# Fitting an antibody to a charged face of an archaeal RelE/StbE toxin

This site posed a problem of mixed chemistry: hydrophobic side chains lay among lysines and glutamates, so a binder had to cover greasy surface without stranding the charges beside it. The target was an archaeal type II toxin-antitoxin mRNA interferase toxin of the RelE/StbE family, and the binder was an antibody Fv. All structures and effects on binding described here came from computation, not experiment.

Target sequence: MSFKILLHPKAKEFLEKVDNESKRRFKNKIKELTHHPNKGKRLKYSNFWSLRVGDYRVIYEIDEEKKRVIILFIGHRKSVYDDFSKLF

Starting Fv: VH: QVQLVQSGAEVKKPGASVKVSCRASGYTYGSYDISWVRQAPGQGLEWMGWINDLLDLTDYSQKLQGRVTMTTDTSTNTVYMELRTLQSDDTAVYYCARLELFSFRRGSPGRKNVWGQGTTVTVSS VL: DVVMTQSPLSLPVTLGQPASISCRSSQSLLSSFGISDLNWFQQGPGQSPRRLIYKASERDSGVPDRFSGSGSGTDFTLKISRVEAEDVGVYYCMQILEWPVTFGGGTKVEIK

Computed backbone of the complex, before any changes:
């Protein structure tokens, strides 16, 4: 059972700007969601999920019916949820 | 301002391989998030697959699985599509394109939909 | 695979008159997010395709307002309110709900 990973433009922008070591770390963690989409923490009162990568959080949705994981936003844990709510 | 510039036309014999290049200019974000679409003479459009260098992912149409390989060269902002074991029904114009393959609930579309100029590949004996 | 069926295959139109193109899918294109995953593309003679409409009814930037899309579920329509000479070409619908992504067979619009 394998999920397709799709990236929102905001998540792409983040990944393009980080250094190569950080980028590899995010890639490895995000790719785990292809087989384990529920690996993150479901956010209270929502259908969004949060995957921890060090001090950063990857906000995503799961489309079980179409076998898709949609990476929406990435940011530092101290501000990611506020920034996400303002954009989405 | 984003442009996708493809390599020139190719003539091949059955059994050969072809490798088409697609170079992105005027834009660096997601330069390797590219779909390939082909169009046989007098026919419609057929999606071949997709490459995303950010996550080291490729996904090929089932019809072409095993014959197609998509790769990137980050130093030149270029994506390559190689189609092996060519047959006469592989004769087509091959396009690279940045396609939006998922619709978001809110907001305008993401990055602009952009197509290369096309590369004619002719397979004849 | 999702089959996309367009009609008509050929559409000769008098300059300045309306044109209407139909696209039907073999299954509903309504996503679990409530979005119709249907795009329209235009391909002029000897040119690469370009997107006109996304989400069934949203015009892409730079697309003239004489182009409009409508429909939901399995039945979709592209309309050109007043056809201009530059509108000549083949129009394709495309679905992005299911993989592989599939296109309709095309509708050739030409001035008679």

Residues are numbered sequentially along each chain, not by an antibody convention. Each mutant was built on and compared with the current lead, initially the starting Fv.

## 1. Heavy-chain Leu55 and light-chain Leu97

Swapping heavy-chain leucine 55 to asparagine and light-chain leucine 97 to tryptophan was predicted to be damaging. Heavy-chain Leu55, in CDR-H2, had packed against target Ile5, Leu7, Lys27 and Ile30, while light-chain Leu97, in CDR-L3, had rested on target Lys66. The mutant could not be placed reliably. A polar amide on a greasy patch or an oversized indole might have been responsible, but the two were not separated.

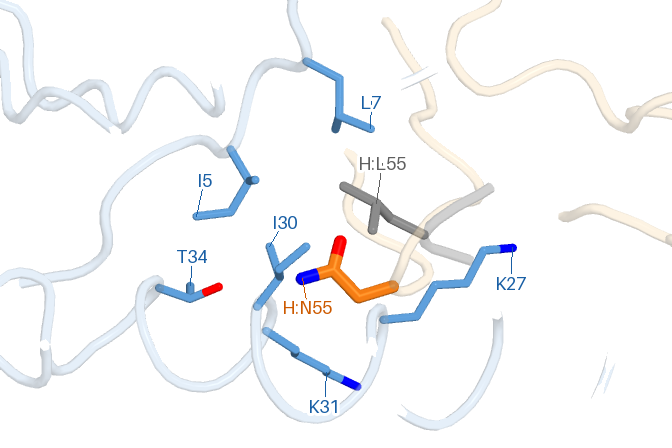
Heavy-chain leucine 55 to asparagine near target Ile5, Leu7, Lys27 and Ile30, with the old side chain gray, the new one orange and target residues blue. These views use one predicted model apiece and draw its polar contacts as dashes; some don't hold up in repeat predictions, and the text doesn't count them.

## 2. Heavy-chain Leu54 and Phe102

With heavy-chain leucine 54 to glycine and phenylalanine 102 to isoleucine, predicted binding was weaker. Leu54 had lain against target Leu7 and Lys12, and Phe102, in CDR-H3, had covered target Leu6 and Ile70. No dependable binding mode emerged. Both swaps removed nonpolar surface, so either could have contributed.

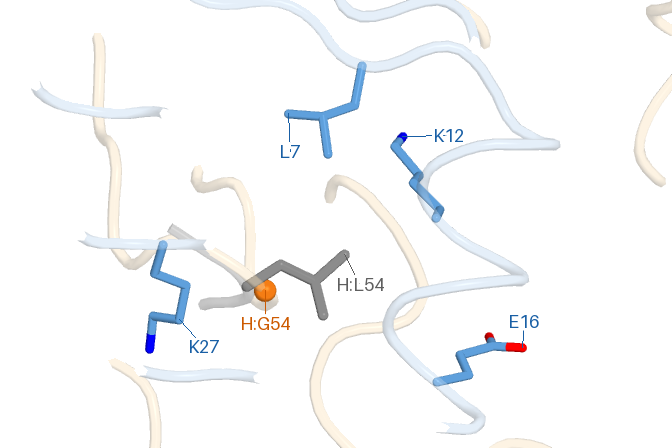
Heavy-chain leucine 54 to glycine beside target Leu7, Lys12, Glu16 and Lys27.

## 3. Light-chain Leu97

Light-chain leucine 97 to asparagine was predicted to be advantageous. Packing against target Lys66 gave way to a hydrogen bond with it, and the backbone hydrogen bond to target Arg68 survived. A small amide probably suited this basic edge better than a hydrocarbon, although heavy-chain Phe104 lost contact with target Leu72. This mutant became the current lead.

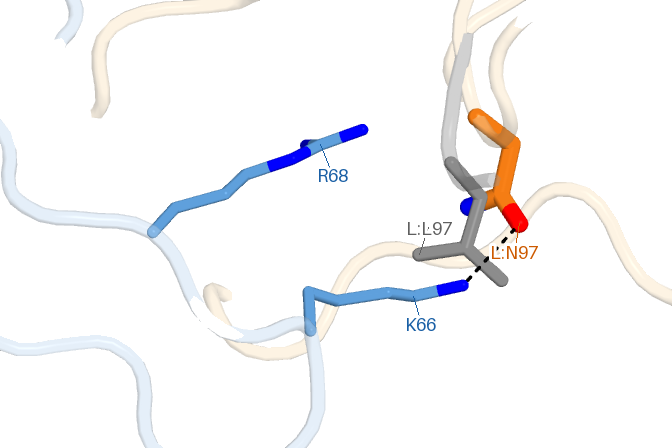
Light-chain leucine 97 to asparagine beside target Lys66 and Arg68.

## 4. Light-chain Glu98

The predicted effect of light-chain glutamate 98 to glutamine was negative. The glutamate had formed a salt bridge with target Lys66, whereas glutamine merely leaned against it. Some heavy-chain packing also disappeared. Because the two side chains are nearly the same shape, the missing charge was the likely cause.

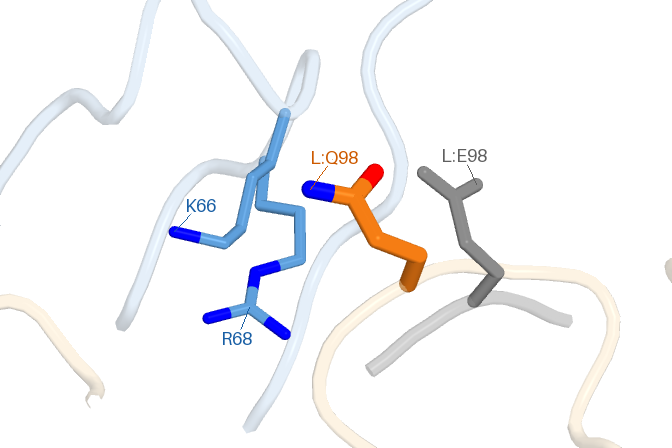
Light-chain glutamate 98 to glutamine with target Lys66 and Arg68.

## 5. Heavy-chain Asp33

Changing heavy-chain aspartate 33 to arginine made the Fv much less likely to bind, by the model. This CDR-H1 aspartate had paired with target Lys12, and the mutant had no convincing position on the toxin. Arginine presumably replaced attraction with repulsion while adding bulk.

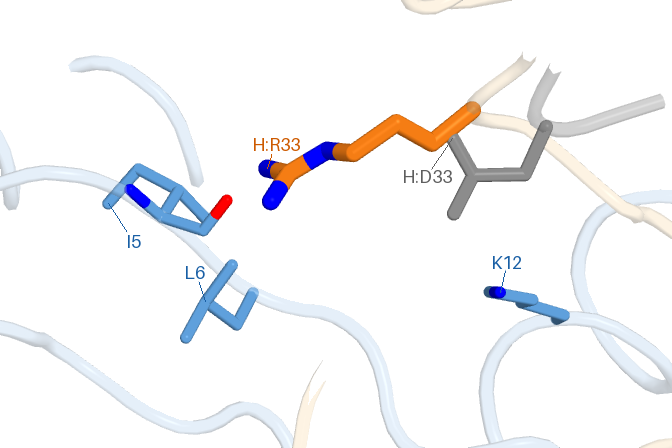
Heavy-chain aspartate 33 to arginine, laid onto the earlier pose, with target Ile5, Leu6 and Lys12.

## 6. Heavy-chain Tyr32

Heavy-chain tyrosine 32 to leucine was predicted to bind more tightly. Neither residue made lasting contact with the toxin, but neighbouring heavy-chain Ser31 gained a hydrogen bond to target Glu16, and an unfavourable approach of heavy-chain Arg111 to target Lys12 disappeared. The benefit therefore seemed indirect, perhaps a resettling of the loops. The swap was carried forward.

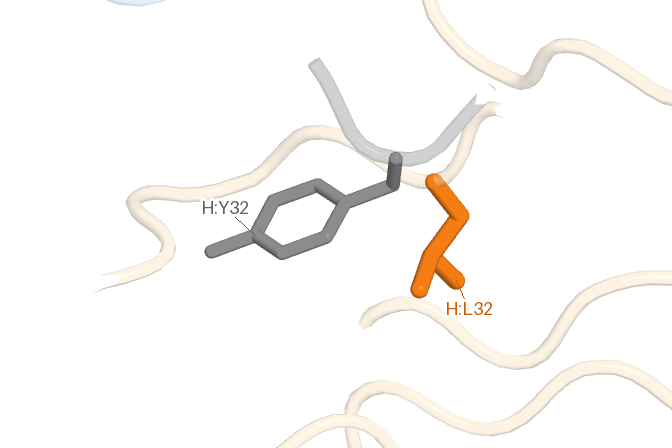
Heavy-chain tyrosine 32 to leucine, with no target residue close enough to draw.

## 7. Heavy-chain Leu57

Predicted binding was far weaker after heavy-chain leucine 57 to asparagine. Leucine had packed on target Ile5, which asparagine only grazed. Nearby, heavy-chain Leu55 gained contact with Ile5 but lost its packing on target Ile30 and its backbone hydrogen bond to target Lys31. In this setting, the amide apparently gave up hydrophobic contact without finding a polar partner.

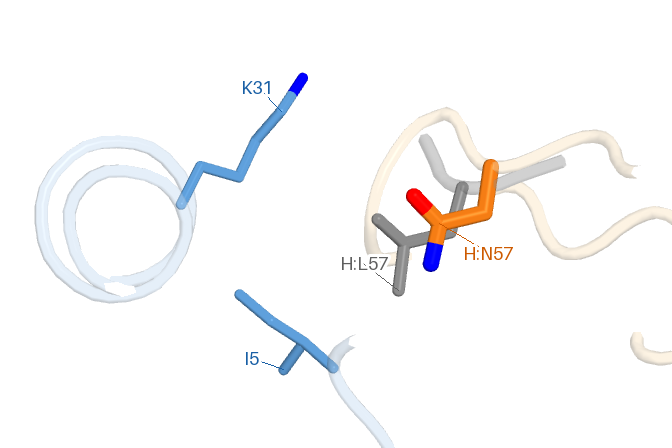
Heavy-chain leucine 57 to asparagine near target Ile5 and Lys31.

## 8. Heavy-chain Gly110

Heavy-chain glycine 110 to glutamate was predicted to be tolerated, leaving binding about the same. Both residues only brushed target Pro9, suggesting that this CDR-H3 position had room for a side chain but offered the acid little to do. The current lead kept its glycine.

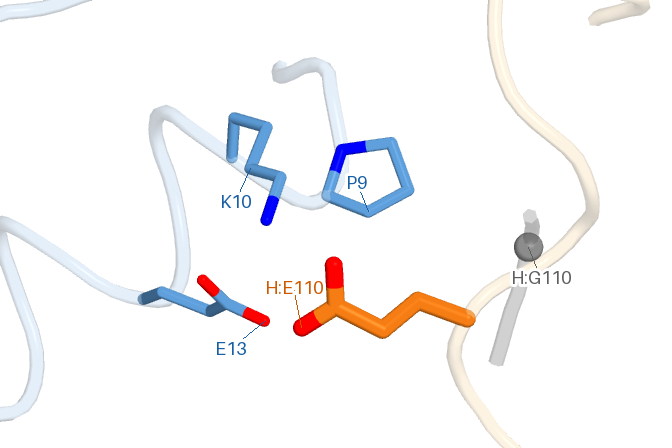
Heavy-chain glycine 110 to glutamate near target Pro9, Lys10 and Glu13.

## 9. Light-chain Trp99 and Val101

Together, light-chain tryptophan 99 to leucine and valine 101 to leucine had a positive predicted effect. Tryptophan had touched target Lys4 and Leu6, while the smaller leucine kept only Leu6; position 101 made no persistent contact either way. The Fv shifted on the toxin, and heavy-chain Glu100 gained a salt bridge to target Lys12, while heavy-chain Phe104 left target Leu7 and Ile70. The new seating may have explained the gain, though neither swap could be credited alone. Both were kept.

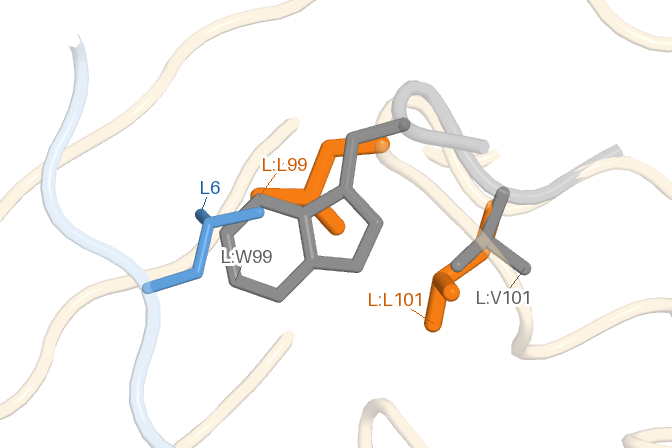
Light-chain tryptophan 99 to leucine and valine 101 to leucine near target Leu6, with the old binder laid onto the new pose.

## 10. Heavy-chain Leu57 and Arg105

Heavy-chain leucine 57 to asparagine, paired with arginine 105 to asparagine, made binding more likely, by the model. Position 57 traded packing on target Leu7 for a hydrogen bond to the backbone of target Ile5, and heavy-chain Leu54 took up contact with Leu7. Position 105 kept its contact with target Leu87 but released Phe88.

Unlike in mutant 7, Asn57 had found a partner, possibly because the shifted pose brought the target strand within reach. Its contribution could not be separated from that of Asn105, and both entered the current lead.

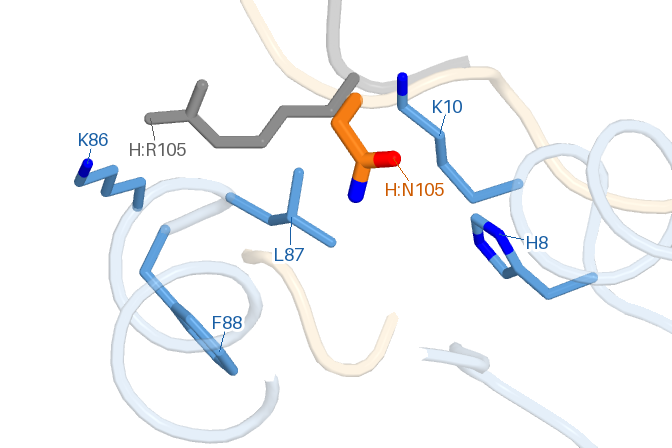
Heavy-chain arginine 105 to asparagine near target His8, Leu87 and Phe88.

## 11. Heavy-chain Arg111

Heavy-chain arginine 111 to tyrosine was predicted to be severely damaging. Arginine had formed a salt bridge with target Glu16, whereas tyrosine packed on target Pro9. Heavy-chain Ser103 also lost its backbone hydrogen bond to target His8. The new ring contact was apparently poor compensation for a charge pair on this helix.

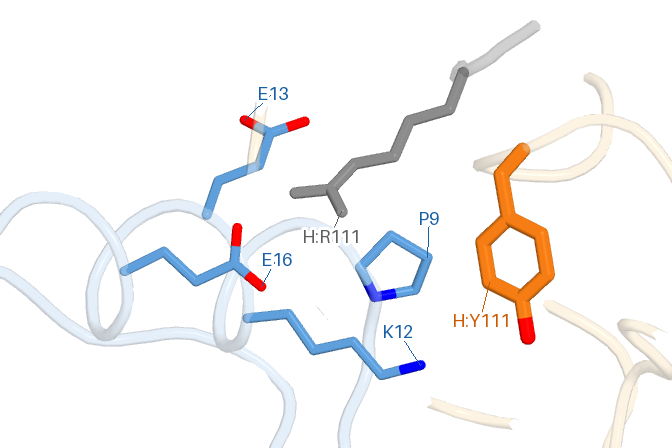
Heavy-chain arginine 111 to tyrosine with target Pro9, Lys12, Glu13 and Glu16.

## 12. Heavy-chain Phe104

Predicted binding was stronger with heavy-chain phenylalanine 104 to proline. The aromatic ring had lain on target Pro9 and Glu13, while proline scarcely reached Pro9. Elsewhere, light-chain Ser32 gained packing against target Phe48. The local contacts did not explain the gain, though proline may have restrained CDR-H3 in a useful shape. This mutant became the current lead.

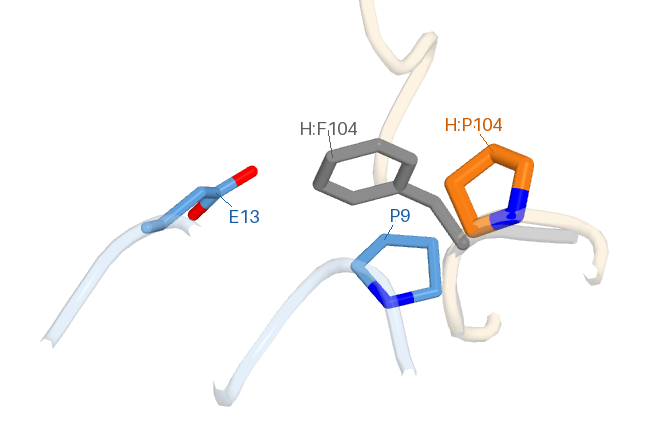
Heavy-chain phenylalanine 104 to proline beside target Pro9 and Glu13.

## 13. Heavy-chain Arg111

The mutant carrying heavy-chain arginine 111 to glutamate was predicted to bind more weakly. Position 111 exchanged its salt bridge to target Glu16 for one to target Lys12, and heavy-chain Arg98 picked up Glu16. However, heavy-chain Glu100 lost Lys12, and CDR-H3 lost packing on target Leu6 and Leu7. Reshuffled charge pairs may have made this milder than the tyrosine swap without matching the original arrangement.

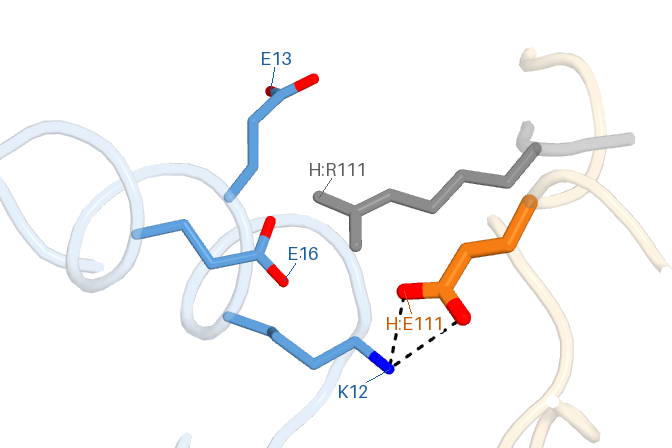
Heavy-chain arginine 111 to glutamate with target Lys12, Glu13 and Glu16.

## 14. Heavy-chain Asp59

Heavy-chain aspartate 59 to glycine had a strongly negative predicted effect. Aspartate had both packed against target Lys4 and formed a salt bridge with it; glycine hardly reached it. CDR-H3 contacts with target Leu6, Leu7 and His8 were also lost, suggesting that the charge pair helped align the Fv along this strand.

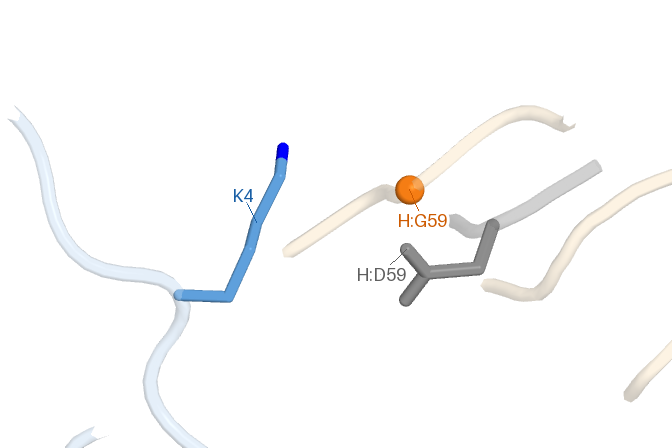
Heavy-chain aspartate 59 to glycine beside target Lys4.

## 15. Light-chain Phe33 and Glu98

Combining light-chain phenylalanine 33 to leucine with glutamate 98 to tryptophan left predicted binding much weaker. Phe33, in CDR-L1, had nestled among target His8, Leu72, Phe84, Leu87 and Phe88, but leucine held none of these contacts. Tryptophan touched target Lys66 without a salt bridge, as glutamine had. Both losses plausibly mattered, in unknown proportions.

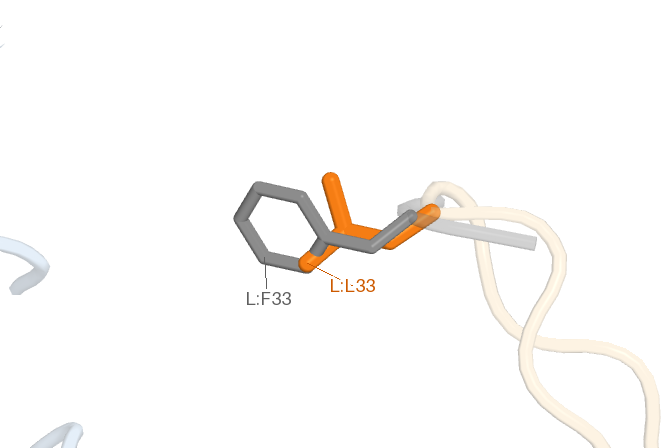
Light-chain phenylalanine 33 to leucine, with the old binder laid onto the new pose and no target residue close enough to draw.

## 16. Heavy-chain Arg111 and light-chain Phe33

Heavy-chain arginine 111 to asparagine plus light-chain phenylalanine 33 to glutamine was predicted to be highly damaging. Asn111 lost the salt bridge to target Glu16 and only skimmed Pro9 and Lys12. Gln33 left the hydrophobic cluster and just reached target Glu61. Neutral amides seemed to replace neither the charge nor the ring, although neither swap was tested alone.

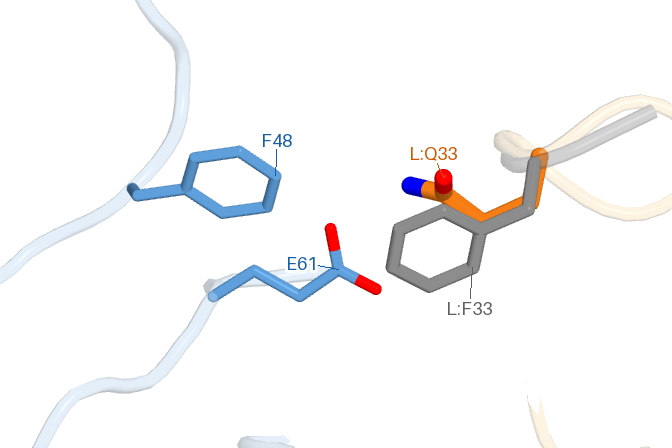
Light-chain phenylalanine 33 to glutamine near target Phe48 and Glu61, with the old binder laid onto the new pose.

## 17. Heavy-chain Asp56

After heavy-chain aspartate 56 to serine, the Fv was less likely to bind, by the model. The salt bridge to target Lys27 vanished, and serine found no stable partner. Heavy-chain Leu54 moved from target Leu7, Lys12 and Lys23 toward Lys27, so the acid had probably helped position CDR-H2.

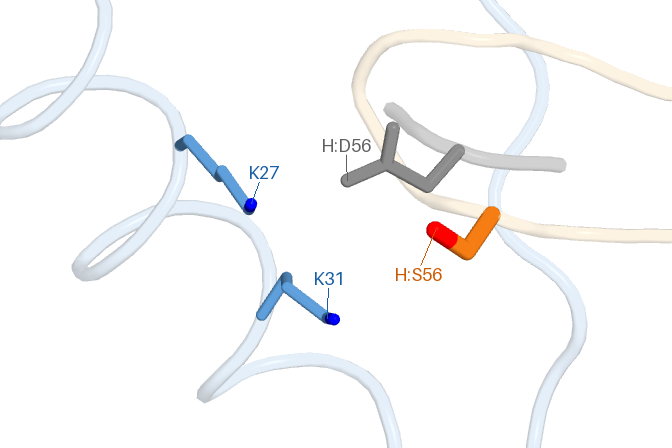
Heavy-chain aspartate 56 to serine near target Lys27 and Lys31.

## The final design and what this target wanted

Mutant 12 was the best design overall, predicted to bind far more tightly than the starting Fv and with a confidently modelled interface. It carried heavy-chain Leu32, Asn57, Pro104 and Asn105, and light-chain Asn97, Leu99 and Leu101.

Final Fv: VH: QVQLVQSGAEVKKPGASVKVSCRASGYTYGSLDISWVRQAPGQGLEWMGWINDLLDNTDYSQKLQGRVTMTTDTSTNTVYMELRTLQSDDTAVYYCARLELFSPNRGSPGRKNVWGQGTTVTVSS VL: DVVMTQSPLSLPVTLGQPASISCRSSQSLLSSFGISDLNWFQQGPGQSPRRLIYKASERDSGVPDRFSGSGSGTDFTLKISRVEAEDVGVYYCMQINELPLTFGGGTKVEIK

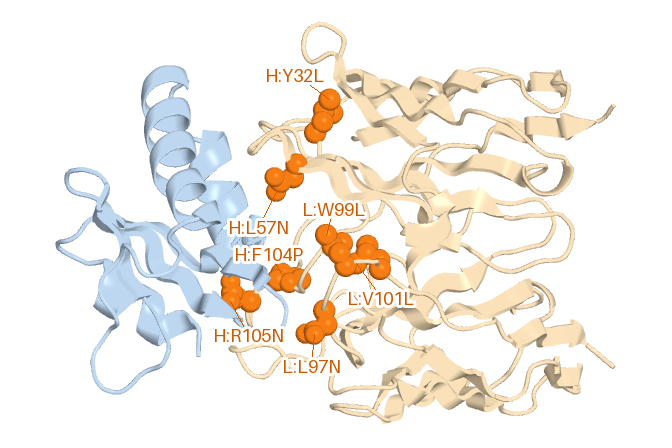
The final complex, with the target pale blue, the binder pale orange and side chains differing from the start as orange spheres.

The predictions favored matched charges: acids at heavy-chain 33, 56 and 59 for target Lys12, Lys27 and Lys4, an acid at light-chain 98 for target Lys66, and arginine at heavy-chain 111 for target Glu16. Heavy-chain Glu100 also paired with Lys12.

Between these, the preferred model placed heavy-chain Leu54, Leu55 and Phe102 over the target strand bearing Leu6 and Leu7, and light-chain Phe33 against target Leu72, Phe84, Leu87 and Phe88. Support for these large nonpolar side chains came from their contacts and from paired swaps, so their individual importance was less certain. Asparagine was favored at light-chain 97, but at heavy-chain 57 it was accepted only in a design where it reached the target backbone. Leucine at heavy-chain 32 and proline at 104 appeared to help indirectly.

The changes to avoid, according to the predictions, were neutralising or reversing the paired charges and making the central hydrophobic residues smaller or polar.